Shaping an antibody against the RNA-binding protein YhbY

A surface that mixes exposed carboxylates with hydrophobic side chains poses a chemical problem: a binder must cover the greasy parts without stripping water from acids it cannot pair with. This site on YhbY, a ribosome assembly protein from Bacillota, was such a surface, built from helices and loops. The binder was an antibody Fv, with residues numbered sequentially along each chain rather than by an antibody convention. All structures and binding effects here were model predictions, and experiments might show otherwise.

Target sequence: MLTGKQRAYLKSMANKMEPVFQIGKNGLTDNFLKQVEDYLEANELVKIKVLKNSLLDASDMAHEIADAIGAEFVQSLGNKFVLYKESKNNKKIQLP

Starting antibody, heavy (VH) and light (VL): VH: QVQLQQSRAELARPGASVKMSCKASGYTFTHFNIQWVKQRPGQALEWIGYINPDDGETKNNQKFKDKATLTADKSSSTAYMQLSSLTSDDSAVYYCARLFLLAGYWGQGTTLTVSS VL: DIVLTQSPAILSVTPGDSVSLSCRASQSVDAYLHWYQQRSHESPRLLITYAARLQSGIPSRFSGNGSGTDFTLNINSVETEDFGMYFCQQLLVLPLTFGGGTKLEIK

Each variant was compared with the parent sequence, meaning the best design up to that point.

The first variant combined heavy Phe100→Gly and Leu101→Gln in CDR-H3. The phenylalanine had rested against target Glu64, and the leucine against target Leu28, Leu56 and Met61. The modeled complex suggested that the pair tightened binding, and it became the parent sequence. Gly100 only grazed Glu64, while Gln101 stayed against Leu28 and Met61 and hydrogen-bonded to Glu64 through its backbone. Removing a bulky ring may have let the loop settle closer, though the two effects could not be separated.

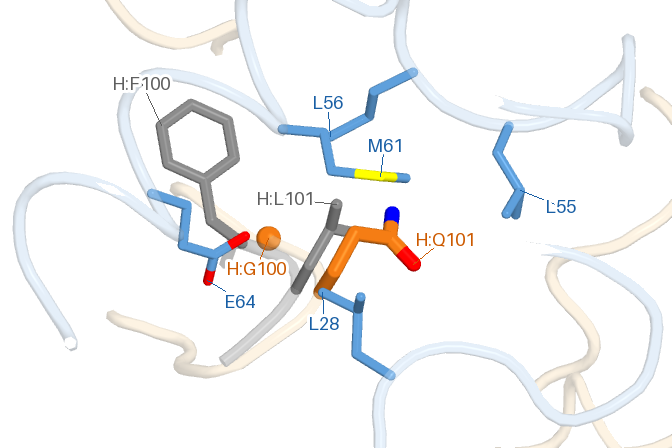
Heavy Phe100→Gly and Leu101→Gln near target Leu28, Leu56, Met61 and Glu64, with old side chains gray, new ones orange and target residues blue. Dashes in these pictures mark polar contacts in a single prediction; the description keeps to bonds found in a majority of the models.

Heavy Phe32→Tyr added a hydroxyl to a CDR-H1 ring that lay against target His63 and Glu64. Grafting it onto the parent sequence left the predicted grip about the same, and it was not kept. The tyrosine held those contacts and added hydrogen bonds to the His63 backbone and target Asp67. Exposed hydrogen bonds often only replace bonds to water, which may explain the lack of gain.

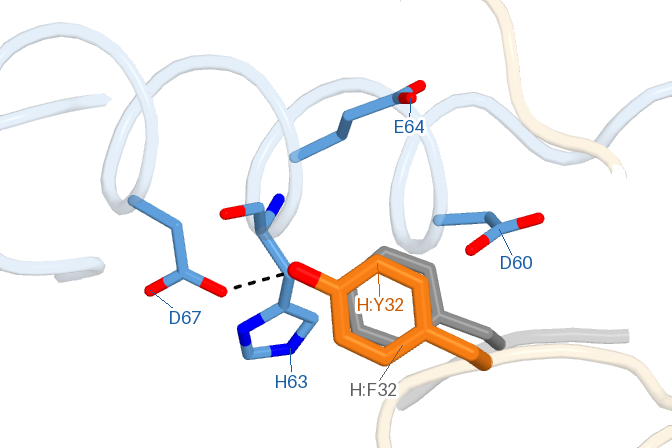
Heavy Phe32→Tyr beside target Asp60, His63, Glu64 and Asp67.

Heavy Phe32→Leu was then paired with light Tyr32→Trp. The phenylalanine had touched target His63 and Glu64; the tyrosine had hydrogen-bonded to the target Gly24 backbone and lain along Gly24, Lys25, Gly27 and Lys52. In this variant, predicted recognition of the target was poorer. The leucine touched only target Asp60, and the tryptophan kept the Gly24 bond but lay against target Gly27, Ser54 and Met61. Either lost helix coverage or the altered fit on the loop could have been responsible.

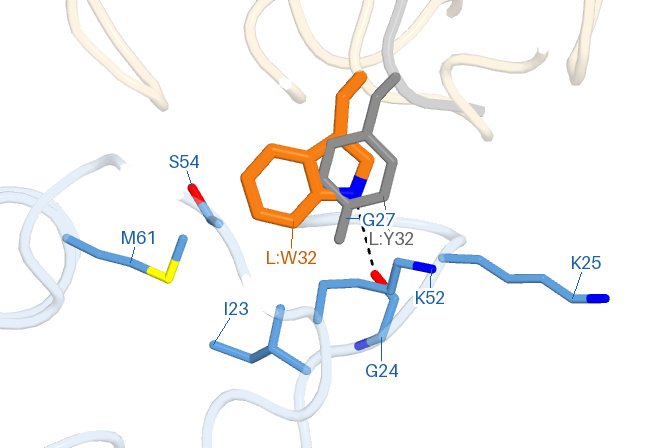
Light Tyr32→Trp among target Gly24, Lys25, Gly27, Lys52, Ser54 and Met61.

Heavy Gln101→His replaced the glutamine that touched target Leu28 and Met61 and bonded to Glu64 through its backbone. Here is what the substitution did in the model: it raised affinity, and it was carried forward. The histidine kept the backbone bond and nestled against target Leu56, Met61 and Glu64. A compact ring that is both flat and polar probably suited this boundary between hydrophobic and acidic surface.

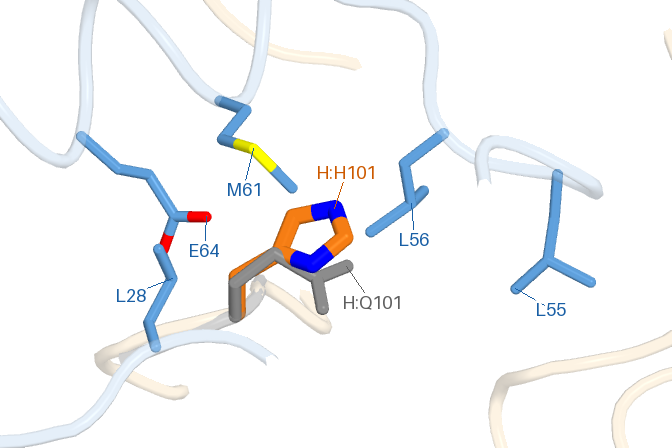
Heavy Gln101→His among target Leu28, Leu56, Met61 and Glu64.

Heavy Gly100→Lys and His101→Tyr came next, replacing the glycine that skimmed target Glu64 and the histidine against Leu56, Met61 and Glu64. The modeled complex indicated looser binding than with the parent sequence. The lysine found no salt bridge. The tyrosine hydrogen-bonded to the backbone of target Leu55 and Asp57 but no longer lay against Glu64, and light Asp30 lost a salt bridge to target Lys52. The larger residues may have shifted the fit at a cost the new bonds did not repay.

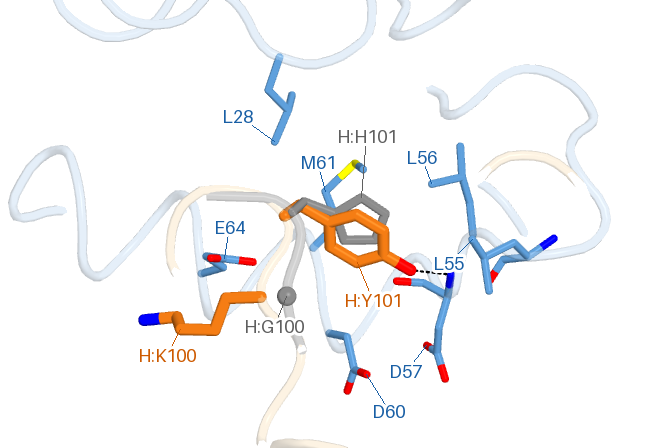
Heavy Gly100→Lys and His101→Tyr near target Leu55, Leu56, Asp57, Met61 and Glu64.

Heavy Phe32→Tyr, at the ring against target His63 and Glu64, returned alongside light Ala52→Ser, at a position with no lasting target contact. Adding both to the parent sequence left its computed grip essentially unchanged, and neither was retained. The tyrosine again bonded to His63 and Asp67, the serine stayed clear of the target, and heavy Tyr50 lost a hydrogen bond to the target Leu55 backbone. Small gains and losses may have canceled.

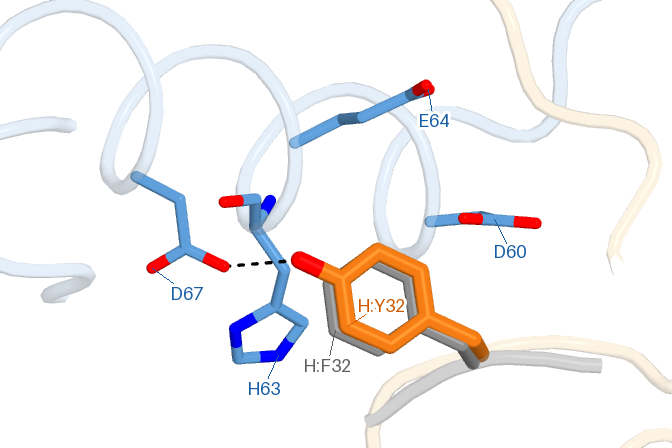
Heavy Phe32→Tyr with target Asp60, His63, Glu64 and Asp67.

Heavy Leu102→Tyr altered a residue that sat among target Leu28, Leu33, Glu64 and Ile65, its backbone hydrogen-bonded to Glu64. With this substitution, recognition was predicted to be poorer. The backbone bond survived, but the ring lay against Glu64 and target Ala68, away from both leucines and the isoleucine. Tyrosine was probably too long and rigid for the hydrophobic recess that leucine had filled.

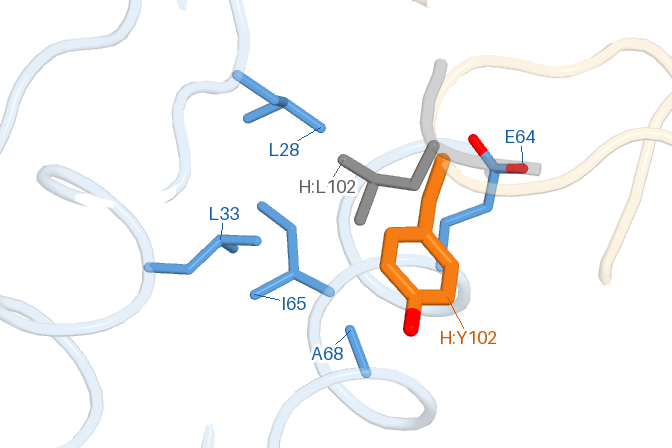
Heavy Leu102→Tyr near target Leu28, Leu33, Glu64, Ile65 and Ala68.

Light Tyr50→Phe and Leu96→Asn changed residues that covered target Gly27 and Leu28, and target Leu55, respectively. Their effect in the model was to keep affinity about level, so the parent sequence stood. The phenylalanine preserved the ring's contacts, suggesting that the hydroxyl mattered little. The asparagine traded Leu55 for a hydrogen bond to target Ser54. Elsewhere, heavy Asn33 bonded to target Asp60, and heavy His101 exchanged close packing with Glu64 for a hydrogen bond, apparently without net benefit.

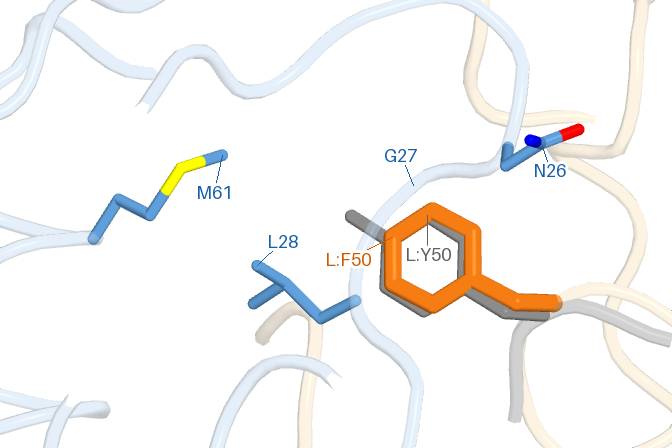
Light Tyr50→Phe over target Asn26, Gly27 and Leu28.

Heavy Phe32→Tyr was then tried alone on the current parent sequence, where the phenylalanine still lay against target His63 and Glu64. The modeled complex suggested no real change in binding, and the phenylalanine stayed. The bonds to His63 and Asp67 reappeared, while heavy His101 lost its packing against Glu64. The shared aromatic ring seemed to matter more than the hydroxyl.

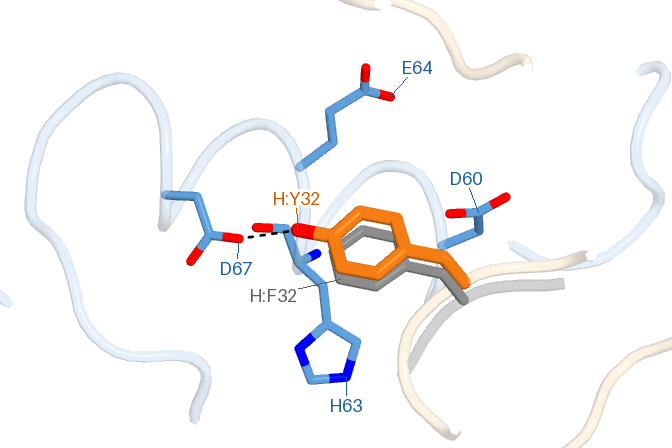
Heavy Phe32→Tyr next to target His63, Glu64 and Asp67.

Light Asp30→Asn and Tyr32→Lys both fell in CDR-L1. The aspartate had touched target Lys25 and formed a salt bridge with Lys52; the tyrosine had bonded to the Gly24 backbone and covered Lys25 and Gly27. Grafting the pair onto the parent sequence greatly loosened its predicted grip. The asparagine kept only Lys25, and the lysine bonded to target Ser54 instead. Light Tyr50 slid from target Leu28 toward Asn26, light Ala31 left Asn26, and heavy His101 lost packing with Glu64. Losing a ring while making the loop more positive beside target lysines probably unsettled the wider interface.

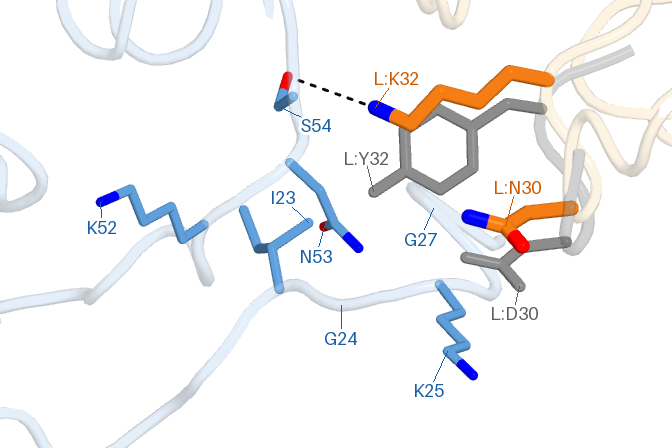
Light Asp30→Asn and Tyr32→Lys near target Gly24, Lys25, Gly27, Lys52 and Ser54.

Heavy Leu99→Pro, at a residue with no regular target contact, accompanied light Tyr50→Phe, at the ring over target Gly27 and Leu28. In this variant, computed recognition was intact but no better, and the pair was dropped. The phenylalanine again matched the tyrosine's contacts, and the proline just brushed target Asp60 and Glu64. Heavy His101 gained a hydrogen bond to Glu64 as heavy Ala103 lost its backbone bond there, plausibly an even exchange.

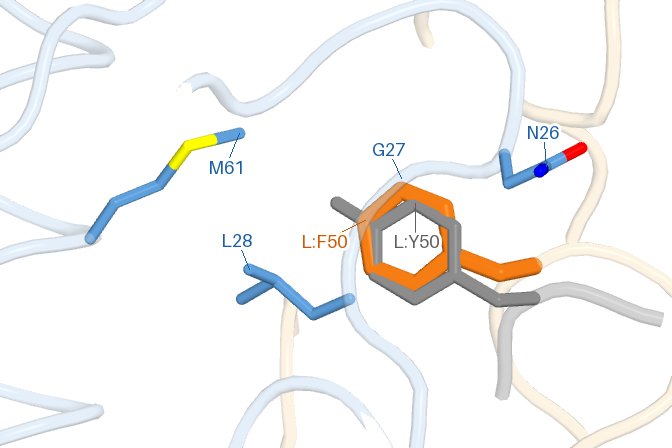
Light Tyr50→Phe beside target Gly27, Leu28 and Met61.

Heavy Asn33→His was combined with heavy Leu99→Ile. In this parent sequence the asparagine only skirted target Asp57 and Asp60, and the leucine made no persistent contact. Here is what the pair did to predicted affinity: it raised it, making this the new parent sequence. His33 pressed against Asp60 and hydrogen-bonded to it through both side chain and backbone, while Ile99 stayed off the target. The histidine's reach toward the carboxylate was the likelier cause, although the isoleucine might have helped shape CDR-H3.

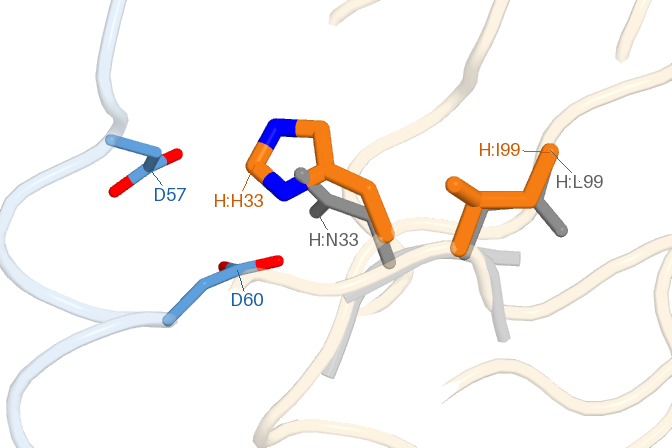
Heavy Asn33→His and Leu99→Ile near target Asp57 and Asp60.

Light Arg53→Leu and Leu92→Ser replaced an arginine salt-bridged to target Asp30 and a leucine at the fringe of target Asn53, Ser54 and Leu55. The modeled complex pointed to weaker binding. The new leucine lay against target Leu28, Thr29 and Asp30, and the serine remained marginal. Covering a carboxylate with hydrocarbon in place of its charge partner was the probable cost, though neither substitution was tested alone.

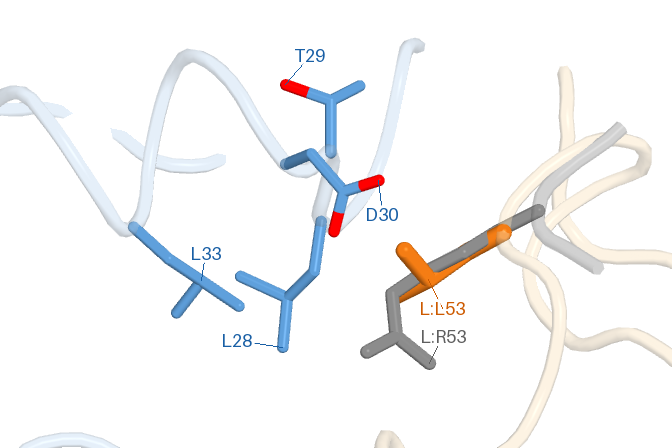
Light Arg53→Leu near target Leu28, Thr29 and Asp30.

Heavy Leu102→Met, in the recess formed by target Leu28, Leu33, Glu64 and Ile65, was joined by light Tyr32→Phe, at the ring that bonded to target Gly24 and covered Lys25 and Gly27. Placing both on the parent sequence loosened the expected grip. The methionine kept the leucine's contacts and also reached target Ala68, whereas the phenylalanine retained only Lys25. The missing hydroxyl offered the more visible explanation, but methionine's flexibility could also have carried a cost.

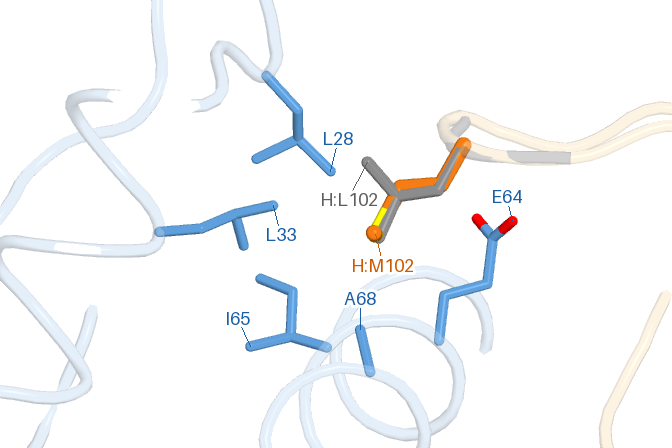
Heavy Leu102→Met among target Leu28, Leu33, Glu64, Ile65 and Ala68.

Heavy Gly100→Tyr and light Tyr50→Arg replaced the glycine at the edge of target Glu64 and the ring over target Gly27 and Leu28. In this variant, predicted recognition was far poorer. Tyr100 lay against target Leu56 and Glu64, and Arg50 bonded to the Leu28 backbone. Heavy Phe32 and Arg98 engaged target Asp67, and light Tyr32 bonded to the Lys25 backbone, but heavy His33 lost its hold on Asp60. Added bulk in CDR-H3, loss of the light-chain ring, or both probably displaced the antibody.

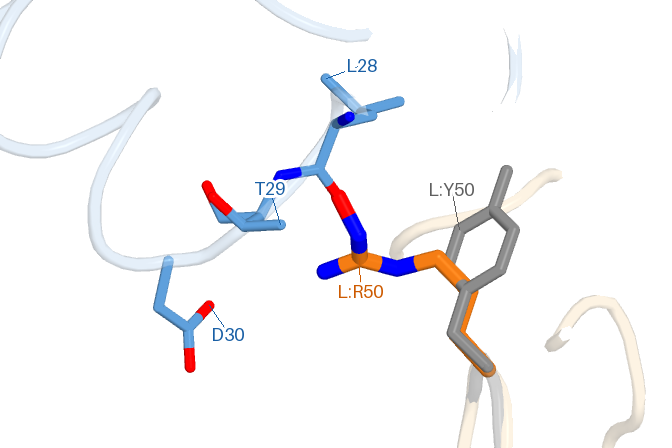
Light Tyr50→Arg near target Leu28, Thr29 and Asp30, with the old binder laid onto the new pose.

The best design overall carried heavy Asn33→His, Leu99→Ile, Phe100→Gly and Leu101→His, with the light chain unchanged. It was predicted to bind far better than the starting antibody, and its interface was modeled with confidence.

Final antibody: VH: QVQLQQSRAELARPGASVKMSCKASGYTFTHFHIQWVKQRPGQALEWIGYINPDDGETKNNQKFKDKATLTADKSSSTAYMQLSSLTSDDSAVYYCARIGHLAGYWGQGTTLTVSS VL: DIVLTQSPAILSVTPGDSVSLSCRASQSVDAYLHWYQQRSHESPRLLITYAARLQSGIPSRFSGNGSGTDFTLNINSVETEDFGMYFCQQLLVLPLTFGGGTKLEIK

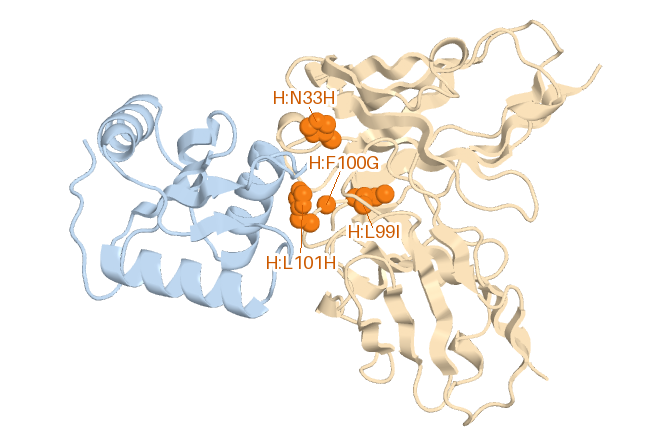
The whole final complex, with the target pale blue, the binder pale orange and side chains that differ from the start as orange spheres.

For this target, the predictions favored compact polar rings beside the helix acids: heavy His33 at target Asp60, and heavy His101 where Leu56 and Met61 meet Glu64. They favored glycine at heavy 100, backbone hydrogen bonds from heavy 101 to 103 to Glu64, leucine at heavy 102 among target Leu28, Leu33 and Ile65, and phenylalanine or tyrosine at heavy 32 against target His63.

On the light chain, they favored Tyr32 along the target's Gly24 to Gly27 loop, Asp30 near the target's lysines, an aromatic ring at 50 over target Gly27 and Leu28, and Arg53 paired with target Asp30. They argued against tyrosine at heavy 102 and, from paired substitutions only, against bulk at heavy 100, replacing light Tyr32, new positive charge at light 32 or 50, and giving up the Arg53 salt bridge. Extra hydrogen bonds alone did not reliably improve predicted binding.